The surface that this nanobody covers is a mostly helical patch on an MTH1187 family thiamine-binding protein from a Gemmatimonadota bacterium. All structures and binding changes described here are computed, not measured.

Target sequence, possibly one domain of the protein: MLFNVTMIPIGAGDNLTEPIAAVVRRIADSGLSYQLTGTSTLIEGEWREVMPLLEACVNELAERHPRVYASITIDHHPGKTDRIREAVQNVEEALGREVRTEP

Starting nanobody: QVQLQESGGGLEQPGGSLRLSCATSGVTGTINAMGWYRQAPGKQRELVATFAKNGNKNYADFVEGRFTISRDNAKNTVYLQMNGLRPEDTAVYYCHALIFDYDEARYYDYWGQGTQVTVSS

Structure prediction before any mutation:
Amino acid sequence: MLFNVTMIPIGAGDNLTEPIAAVVRRIADSGLSYQLTGTSTLIEGEWREVMPLLEACVNELAERHPRVYASITIDHHPGKTDRIREAVQNVEEALGREVRTEP
Amino acid sequence: QVQLQESGGGLEQPGGSLRLSCATSGVTGTINAMGWYRQAPGKQRELVATFAKNGNKNYADFVEGRFTISRDNAKNTVYLQMNGLRPEDTAVYYCHALIFDYDEARYYDYWGQGTQVTVSS
């Protein structure tokens, strides 16, 4: 399953660096395939692995913030893996050139 | 019960080296990552380095290439080679493990008791 996740701690003001870093650290430590984008995080994994990870992320933010808003979009395509890399490759093929995946 | 045992701390001179070790025991789930955090007096605990099960390593910016994390899979042990030590590296160093319990479908954080690293000025 491919998960597209946005988590926003409400009441954090403009200083989101620390909350975002904490969430990204948990995702990175999971060993699941992920990619941080400008507005969201892509995570590839099974429901049983990803949903408890997201719960842990929400709970960590809630320890320091009075409210957490999260949006989760799921694209389930049985039998497909490595979809984060494949999505970039499909765009590169459509454009006929490489695209930057990092700033 | 999951237990983390650190070793290898001590007193060193600036520019010197130390090697920290962290062995795990009692693990019944998957170790997703192991890593090192540090806490200086009056400061919050901060990340030093992590080693994820997928092979990815991450270092804090202040490491500046001086420290290297490695893992011995056969021993469930992670190491931190610390070179070019500075007085600012003085802290208690904690081993950390992130473990996914597949039966409960839950992630657990485990911490060691810490090992003191002191770099004289």

On the target, R25, R26, D29, S30, R48, E49, P52 and L53 lie in helices, and G31 lies in a loop. Numbering runs sequentially along each chain and follows no antibody scheme. Every substitution is in the binder, and each variant is compared with the parent sequence, the best design up to that point.

## Variant 1: L98Y and Y102S

In the binder's CDR3, L98 rests against target D29, and the backbone of Y102 hydrogen-bonds to target R48. Are L98Y and Y102S likely to strengthen binding?

Yes, the prediction improves, and both enter the parent sequence. Y98 lies against target D29 and S30 and hydrogen-bonds to R26, while S102 keeps the backbone bond. Tyrosine's larger surface and hydroxyl plausibly suit this polar helix, although neither substitution is tested alone.

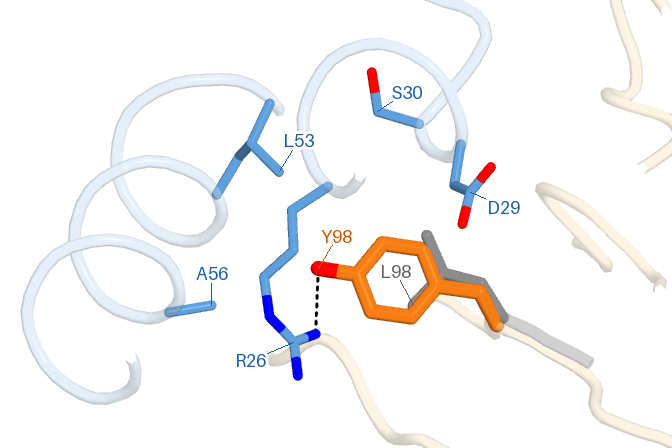
L98Y near target R26, D29 and S30, with the old side chain gray, the new one orange and target residues blue. Dashes in these pictures mark polar contacts in a single prediction; the text follows the consensus of the predictions, so the two can differ.

## Variant 2: N32Y and D109N

N32 in CDR1 touches target S30 and hydrogen-bonds to its backbone. D109 in CDR3 forms a salt bridge with target R26. Do N32Y and D109N improve, impair or maintain binding?

They likely impair it severely. The model cannot place this binder reliably. Tyrosine may crowd target S30, and asparagine lacks the charge to pair with R26, so either could be responsible.

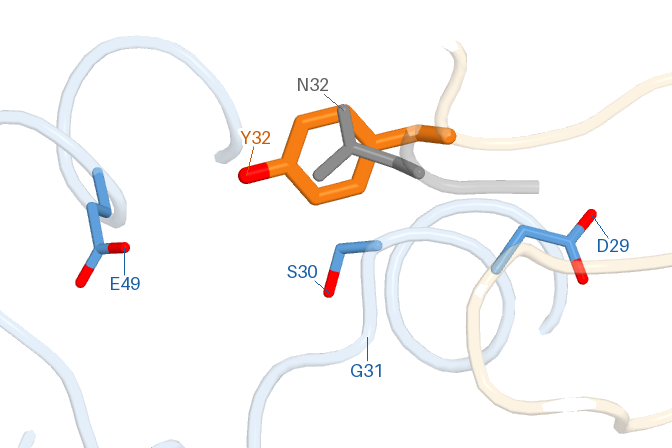
N32Y beside target D29, S30 and G31.

## Variant 3: S102D

S102 in CDR3 hydrogen-bonds to target R48 through its backbone. True or false: S102D strengthens binding?

False; predicted binding is essentially unchanged, and the parent sequence stays. D102 keeps the backbone bond but forms no salt bridge, so the added charge seems to go unused. Elsewhere, binder N54 loses its hydrogen bond to target G31 at no evident cost.

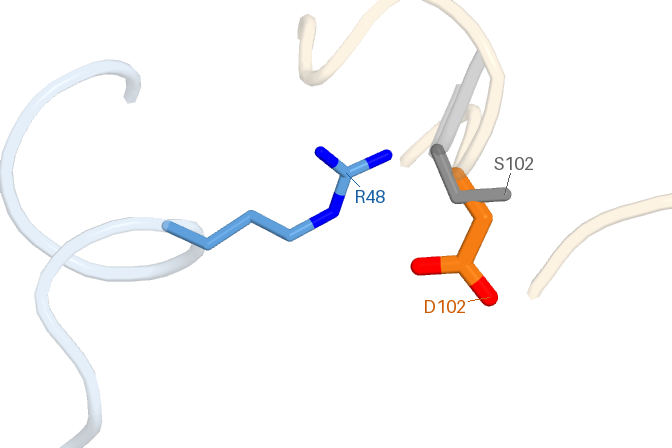
S102D beside target R48.

## Variant 4: N54L

N54 in CDR2 sits against target G31 and hydrogen-bonds to its backbone. Is N54L likely to strengthen binding?

No, it probably weakens it greatly, and no dependable binding arrangement emerges. Leucine puts a nonpolar group beside exposed loop backbone. Since variant 3 tolerates losing the hydrogen bond, poor fit may matter more than that bond alone.

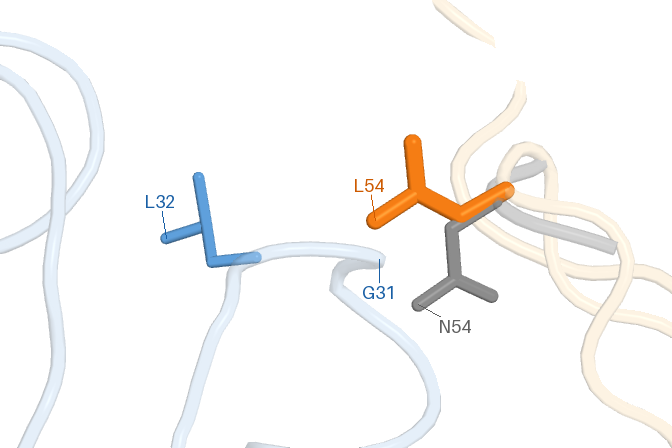
N54L overlaid on the parent's pose, near target G31 and L32.

## Variant 5: S102I and R106K

In CDR3, S102 has its backbone bond to target R48, and R106 only grazes target P52. Would you expect S102I and R106K to improve, impair or maintain binding?

They likely maintain it, and neither is kept. I102 preserves the backbone bond, while K106 makes no lasting contact with the target. Both side chains appear peripheral to the interface.

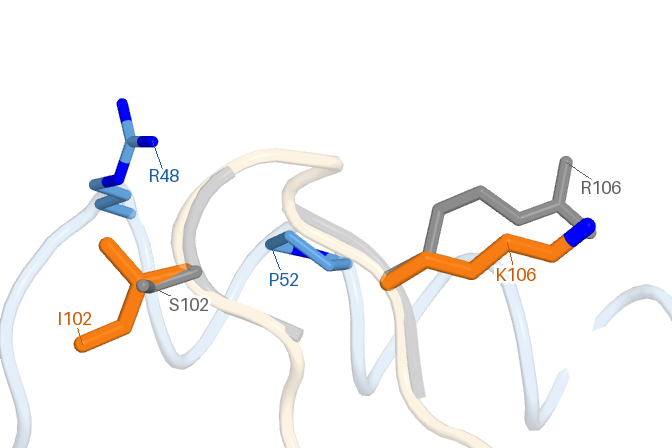
S102I and R106K near target R48 and P52.

## Variant 6: A33S and A105L

A33 in CDR1 rests on target D29, and A105 in CDR3 just brushes target P52. True or false: A33S with A105L strengthens binding?

True, predicted binding improves, and both join the parent sequence. S33 stays against target D29, and L105 reaches target R48. Serine adds polarity with little bulk, and leucine may cover the nonpolar stem of the arginine. Their contributions cannot be separated.

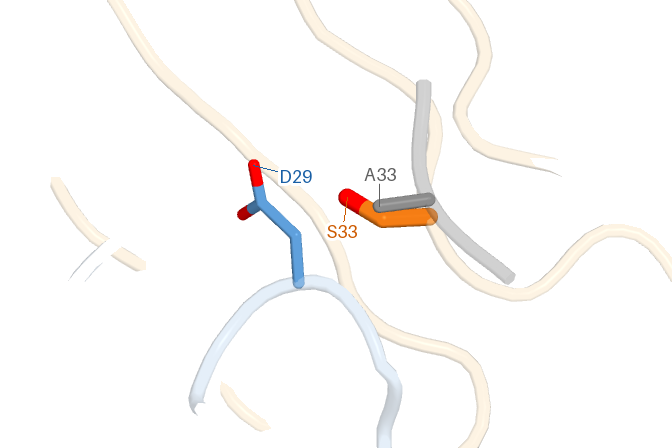
A33S beside target D29.

## Variant 7: F100Y and R106M

In CDR3, F100 lies against target E49 and P52, while R106 hardly reaches P52. Are F100Y and R106M likely to strengthen binding?

No, they probably weaken it, so the parent sequence stands. Y100 keeps the ring's contacts and adds a hydrogen bond to the backbone of target R48, and M106 has no stable partner. These contacts do not explain the decline, but they show that an extra hydrogen bond need not mean a better prediction.

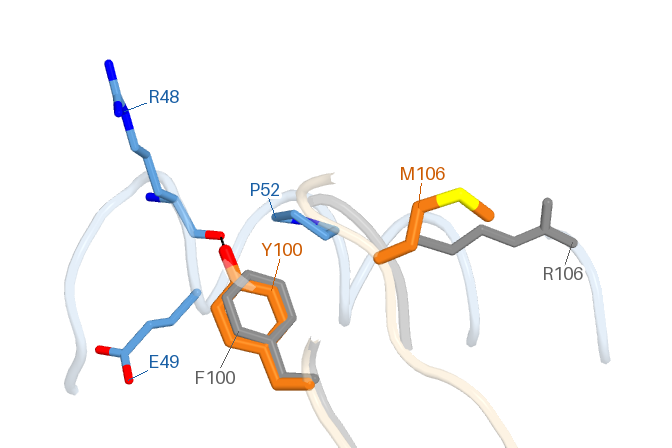
F100Y and R106M near target R48, E49 and P52.

## Variant 8: S33G and Y98H

S33 in CDR1 and Y98 in CDR3 both touch target D29. Y98 also meets target S30 and hydrogen-bonds to R26. Do S33G and Y98H improve, impair or maintain binding?

They likely impair it sharply, leaving the binder's position uncertain. Histidine may be too short to span tyrosine's contacts, and glycine may loosen CDR1.

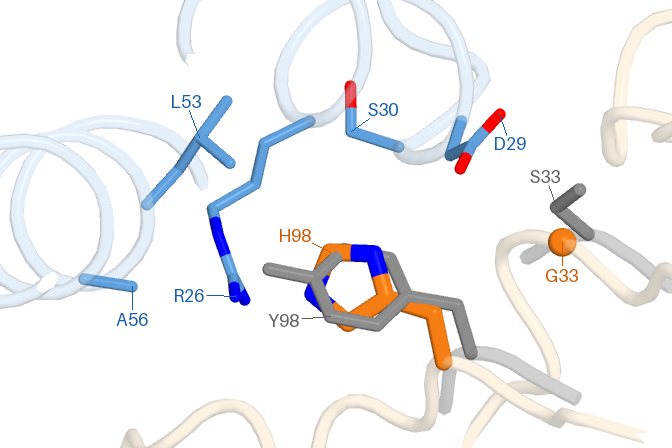
Y98H and S33G near target R26, D29 and S30.

## Variant 9: S33K and Y98L

The same binder residues, S33 and Y98, flank target D29, with the tyrosine extending to R26 and S30. True or false: S33K with Y98L strengthens binding?

False; predicted binding gets much weaker, and the complex is not modelled convincingly. Leucine gives up the hydrogen bond to target R26, but the starting design binds in the model with L98. That casts suspicion on lysine, which may be too long here despite the attractive charge of target D29.

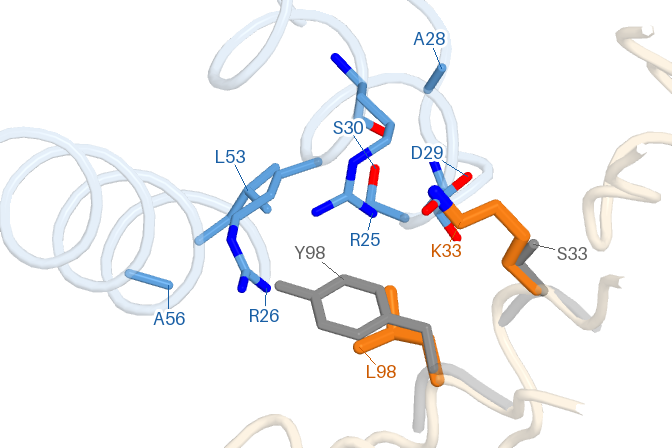
Y98L and S33K overlaid on the parent's pose, near target R26, D29 and S30.

## Variant 10: T50V and Y107N

T50 in CDR2 skims target D29. Y107 in CDR3 covers target S30, P52 and L53 and hydrogen-bonds to the backbone of E49. Are T50V and Y107N likely to strengthen binding?

No, they probably weaken it drastically, and the model settles on no trustworthy placement. Losing the ring that covers a nonpolar spot on the target is the likelier cause, though valine also removes a hydroxyl.

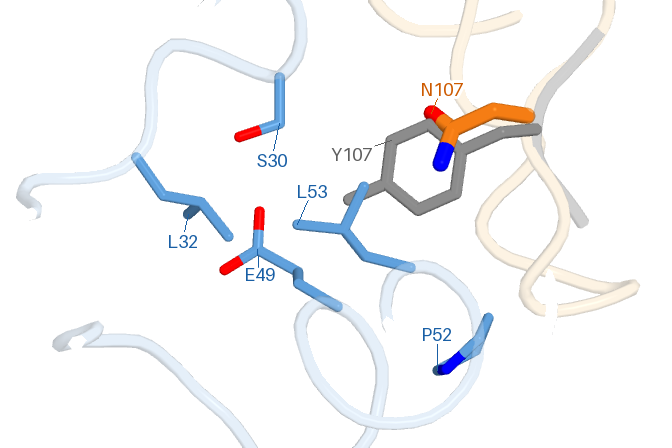
Y107N overlaid on the parent's pose, near target S30, E49, P52 and L53.

## Variant 11: N54E and D109Q

N54 in CDR2 bonds to the backbone of target G31, and D109 in CDR3 pairs with target R26. Should N54E and D109Q improve, impair or maintain binding?

They likely impair it greatly. E54 and Q109 keep only faint contact with those partners, although binder Y98 now touches target L53. Glutamate may fit the loop poorly, and neutral glutamine cannot form the salt bridge.

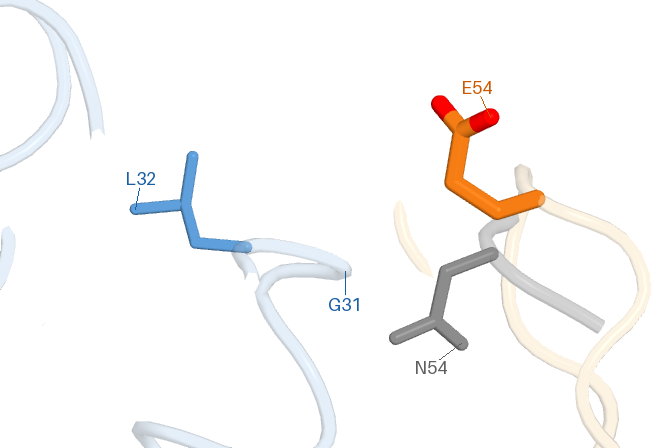
N54E near target G31 and L32.

## Variant 12: K53L and N54H

K53 and N54 in CDR2 both lean on target G31, with N54 bonding to its backbone. True or false: K53L with N54H strengthens binding?

False; predicted binding gets far weaker, with no reliable geometry to inspect. As with leucine and glutamate, histidine may lack the compact polar shape that position 54 seems to need. K53L could also contribute.

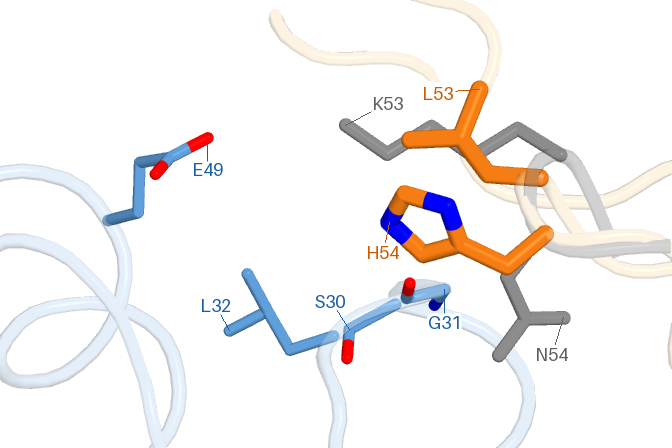
K53L and N54H overlaid on the parent's pose, near target S30, G31 and L32.

## Variant 13: N58D

N58 in CDR2 has no consistent contact with the target. Is N58D likely to strengthen binding?

Yes, it likely does, and it enters the parent sequence. D58 forms a salt bridge with target R25, and binder T50 gains a hydrogen bond to the same arginine. The new negative charge probably holds R25 where both can reach it, with almost no change in side-chain size.

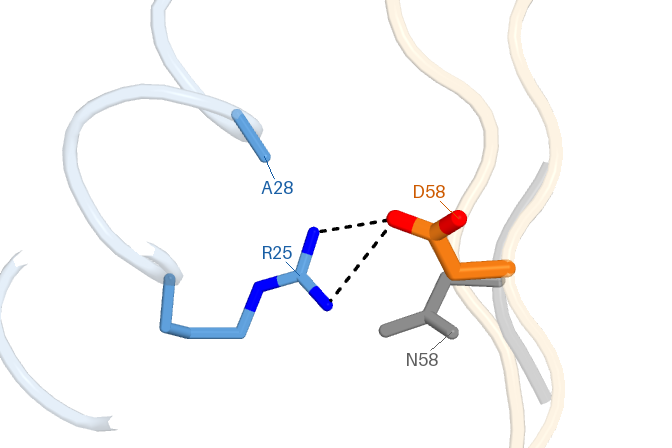
N58D near target R25 and A28.

## Variant 14: S33G and L105F

S33 in CDR1 touches target D29. In the current parent, L105 in CDR3 has only light contact with target R48 and P52. Do S33G and L105F improve, impair or maintain binding?

They likely impair it and are not kept. G33 makes a backbone-to-backbone hydrogen bond with target D29, F105 rests on target R48, and binder Y98 reaches target L53. However, binder T50 and D58 both lose their hold on target R25, which may outweigh those gains.

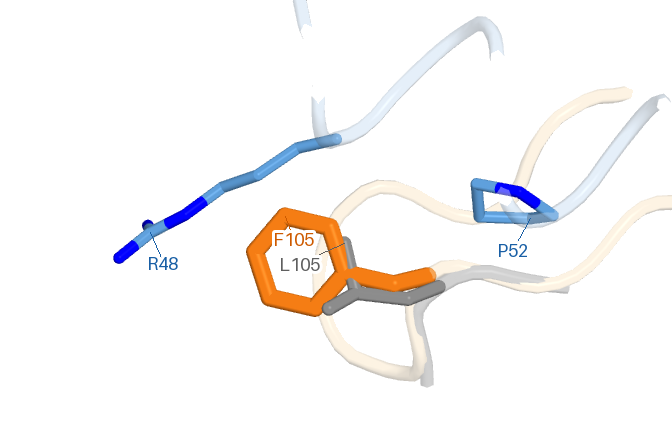
L105F near target R48 and P52.

## Variant 15: Y98E and S102Y

In CDR3, Y98 bonds to target R26 and lies over D29 and S30, while S102 now has no persistent contact. True or false: Y98E with S102Y strengthens binding?

False; predicted binding falls steeply, and the model finds no credible docking. The starting design accommodates Y102, so Y98E is the stronger suspect. It removes the ring and puts a negative charge near target D29.

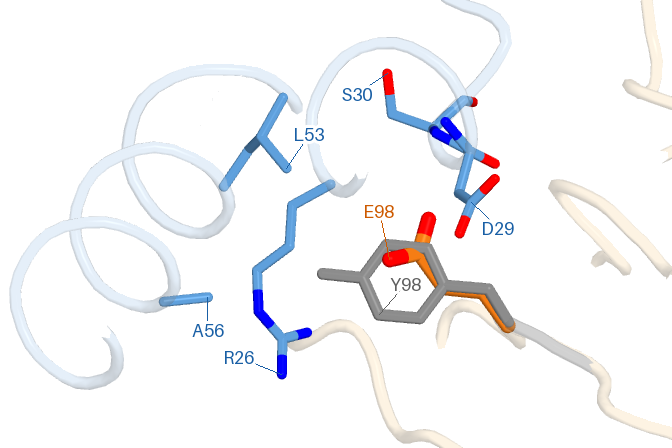
Y98E overlaid on the parent's pose, near target R26, D29 and S30.

## Variant 16: S33M

S33 in CDR1 sits against target D29. Is S33M likely to strengthen binding?

No, it probably weakens it greatly. M33 still touches target D29, but binder T50 loses its hydrogen bond to target R25. Binder Y98 touches target R26 without bonding to it, and binder Y107 leaves target S30. The longer side chain seems to push neighboring contacts out of alignment.

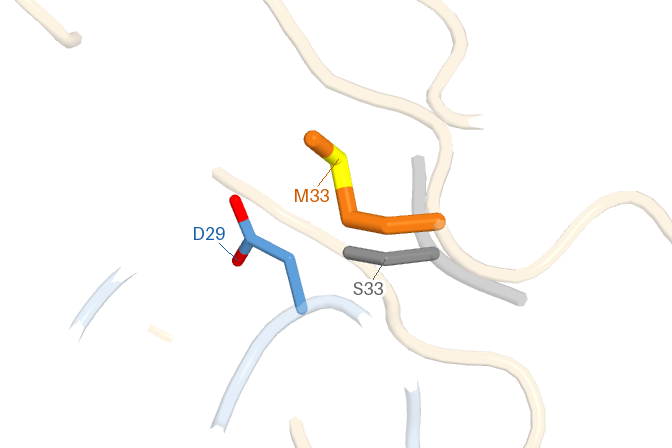
S33M beside target D29.

## What this target wants from a binder

The best design is variant 13, which carries A33S, N58D, L98Y, Y102S and A105L. Its interface is modelled with confidence, and its predicted binding is far better than that of the starting nanobody.

Final sequence: QVQLQESGGGLEQPGGSLRLSCATSGVTGTINSMGWYRQAPGKQRELVATFAKNGNKDYADFVEGRFTISRDNAKNTVYLQMNGLRPEDTAVYYCHAYIFDSDELRYYDYWGQGTQVTVSS

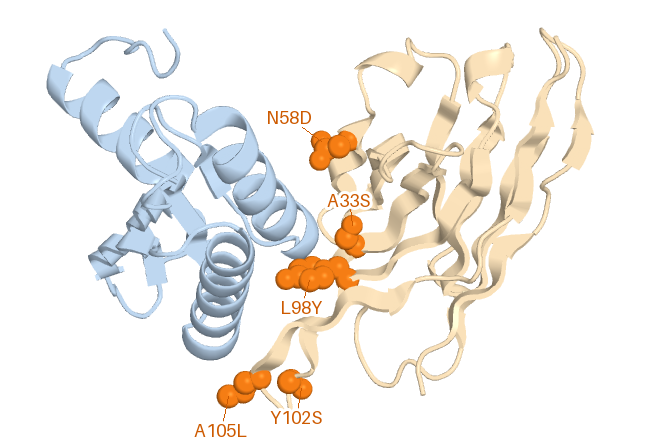
The final complex, with the target pale blue, the binder pale orange and side chains that differ from the start shown as orange spheres.

The predictions favor acidic partners for the target's arginines: binder D58, supported by T50, for R25, and binder D109 for R26. They also favor aromatic rings in CDR3, with Y98 across target R26, D29 and S30, F100 on target E49 and P52, and Y107 over target S30, P52 and L53.

Along target D29 to G31, the preferred binder residues are a small serine at 33 and asparagines at 32 and 54, with K53 alongside. Binder position 102 tolerates varied side chains, and leucine at 105 may help at the rim.

The predictions argue against long side chains at binder position 33 and against replacing N54, each supported by a single substitution. Paired substitutions also caution against neutralizing D109 or giving up the tyrosines at 98 and 107. A new contact is worth judging by what happens to the existing ones around it.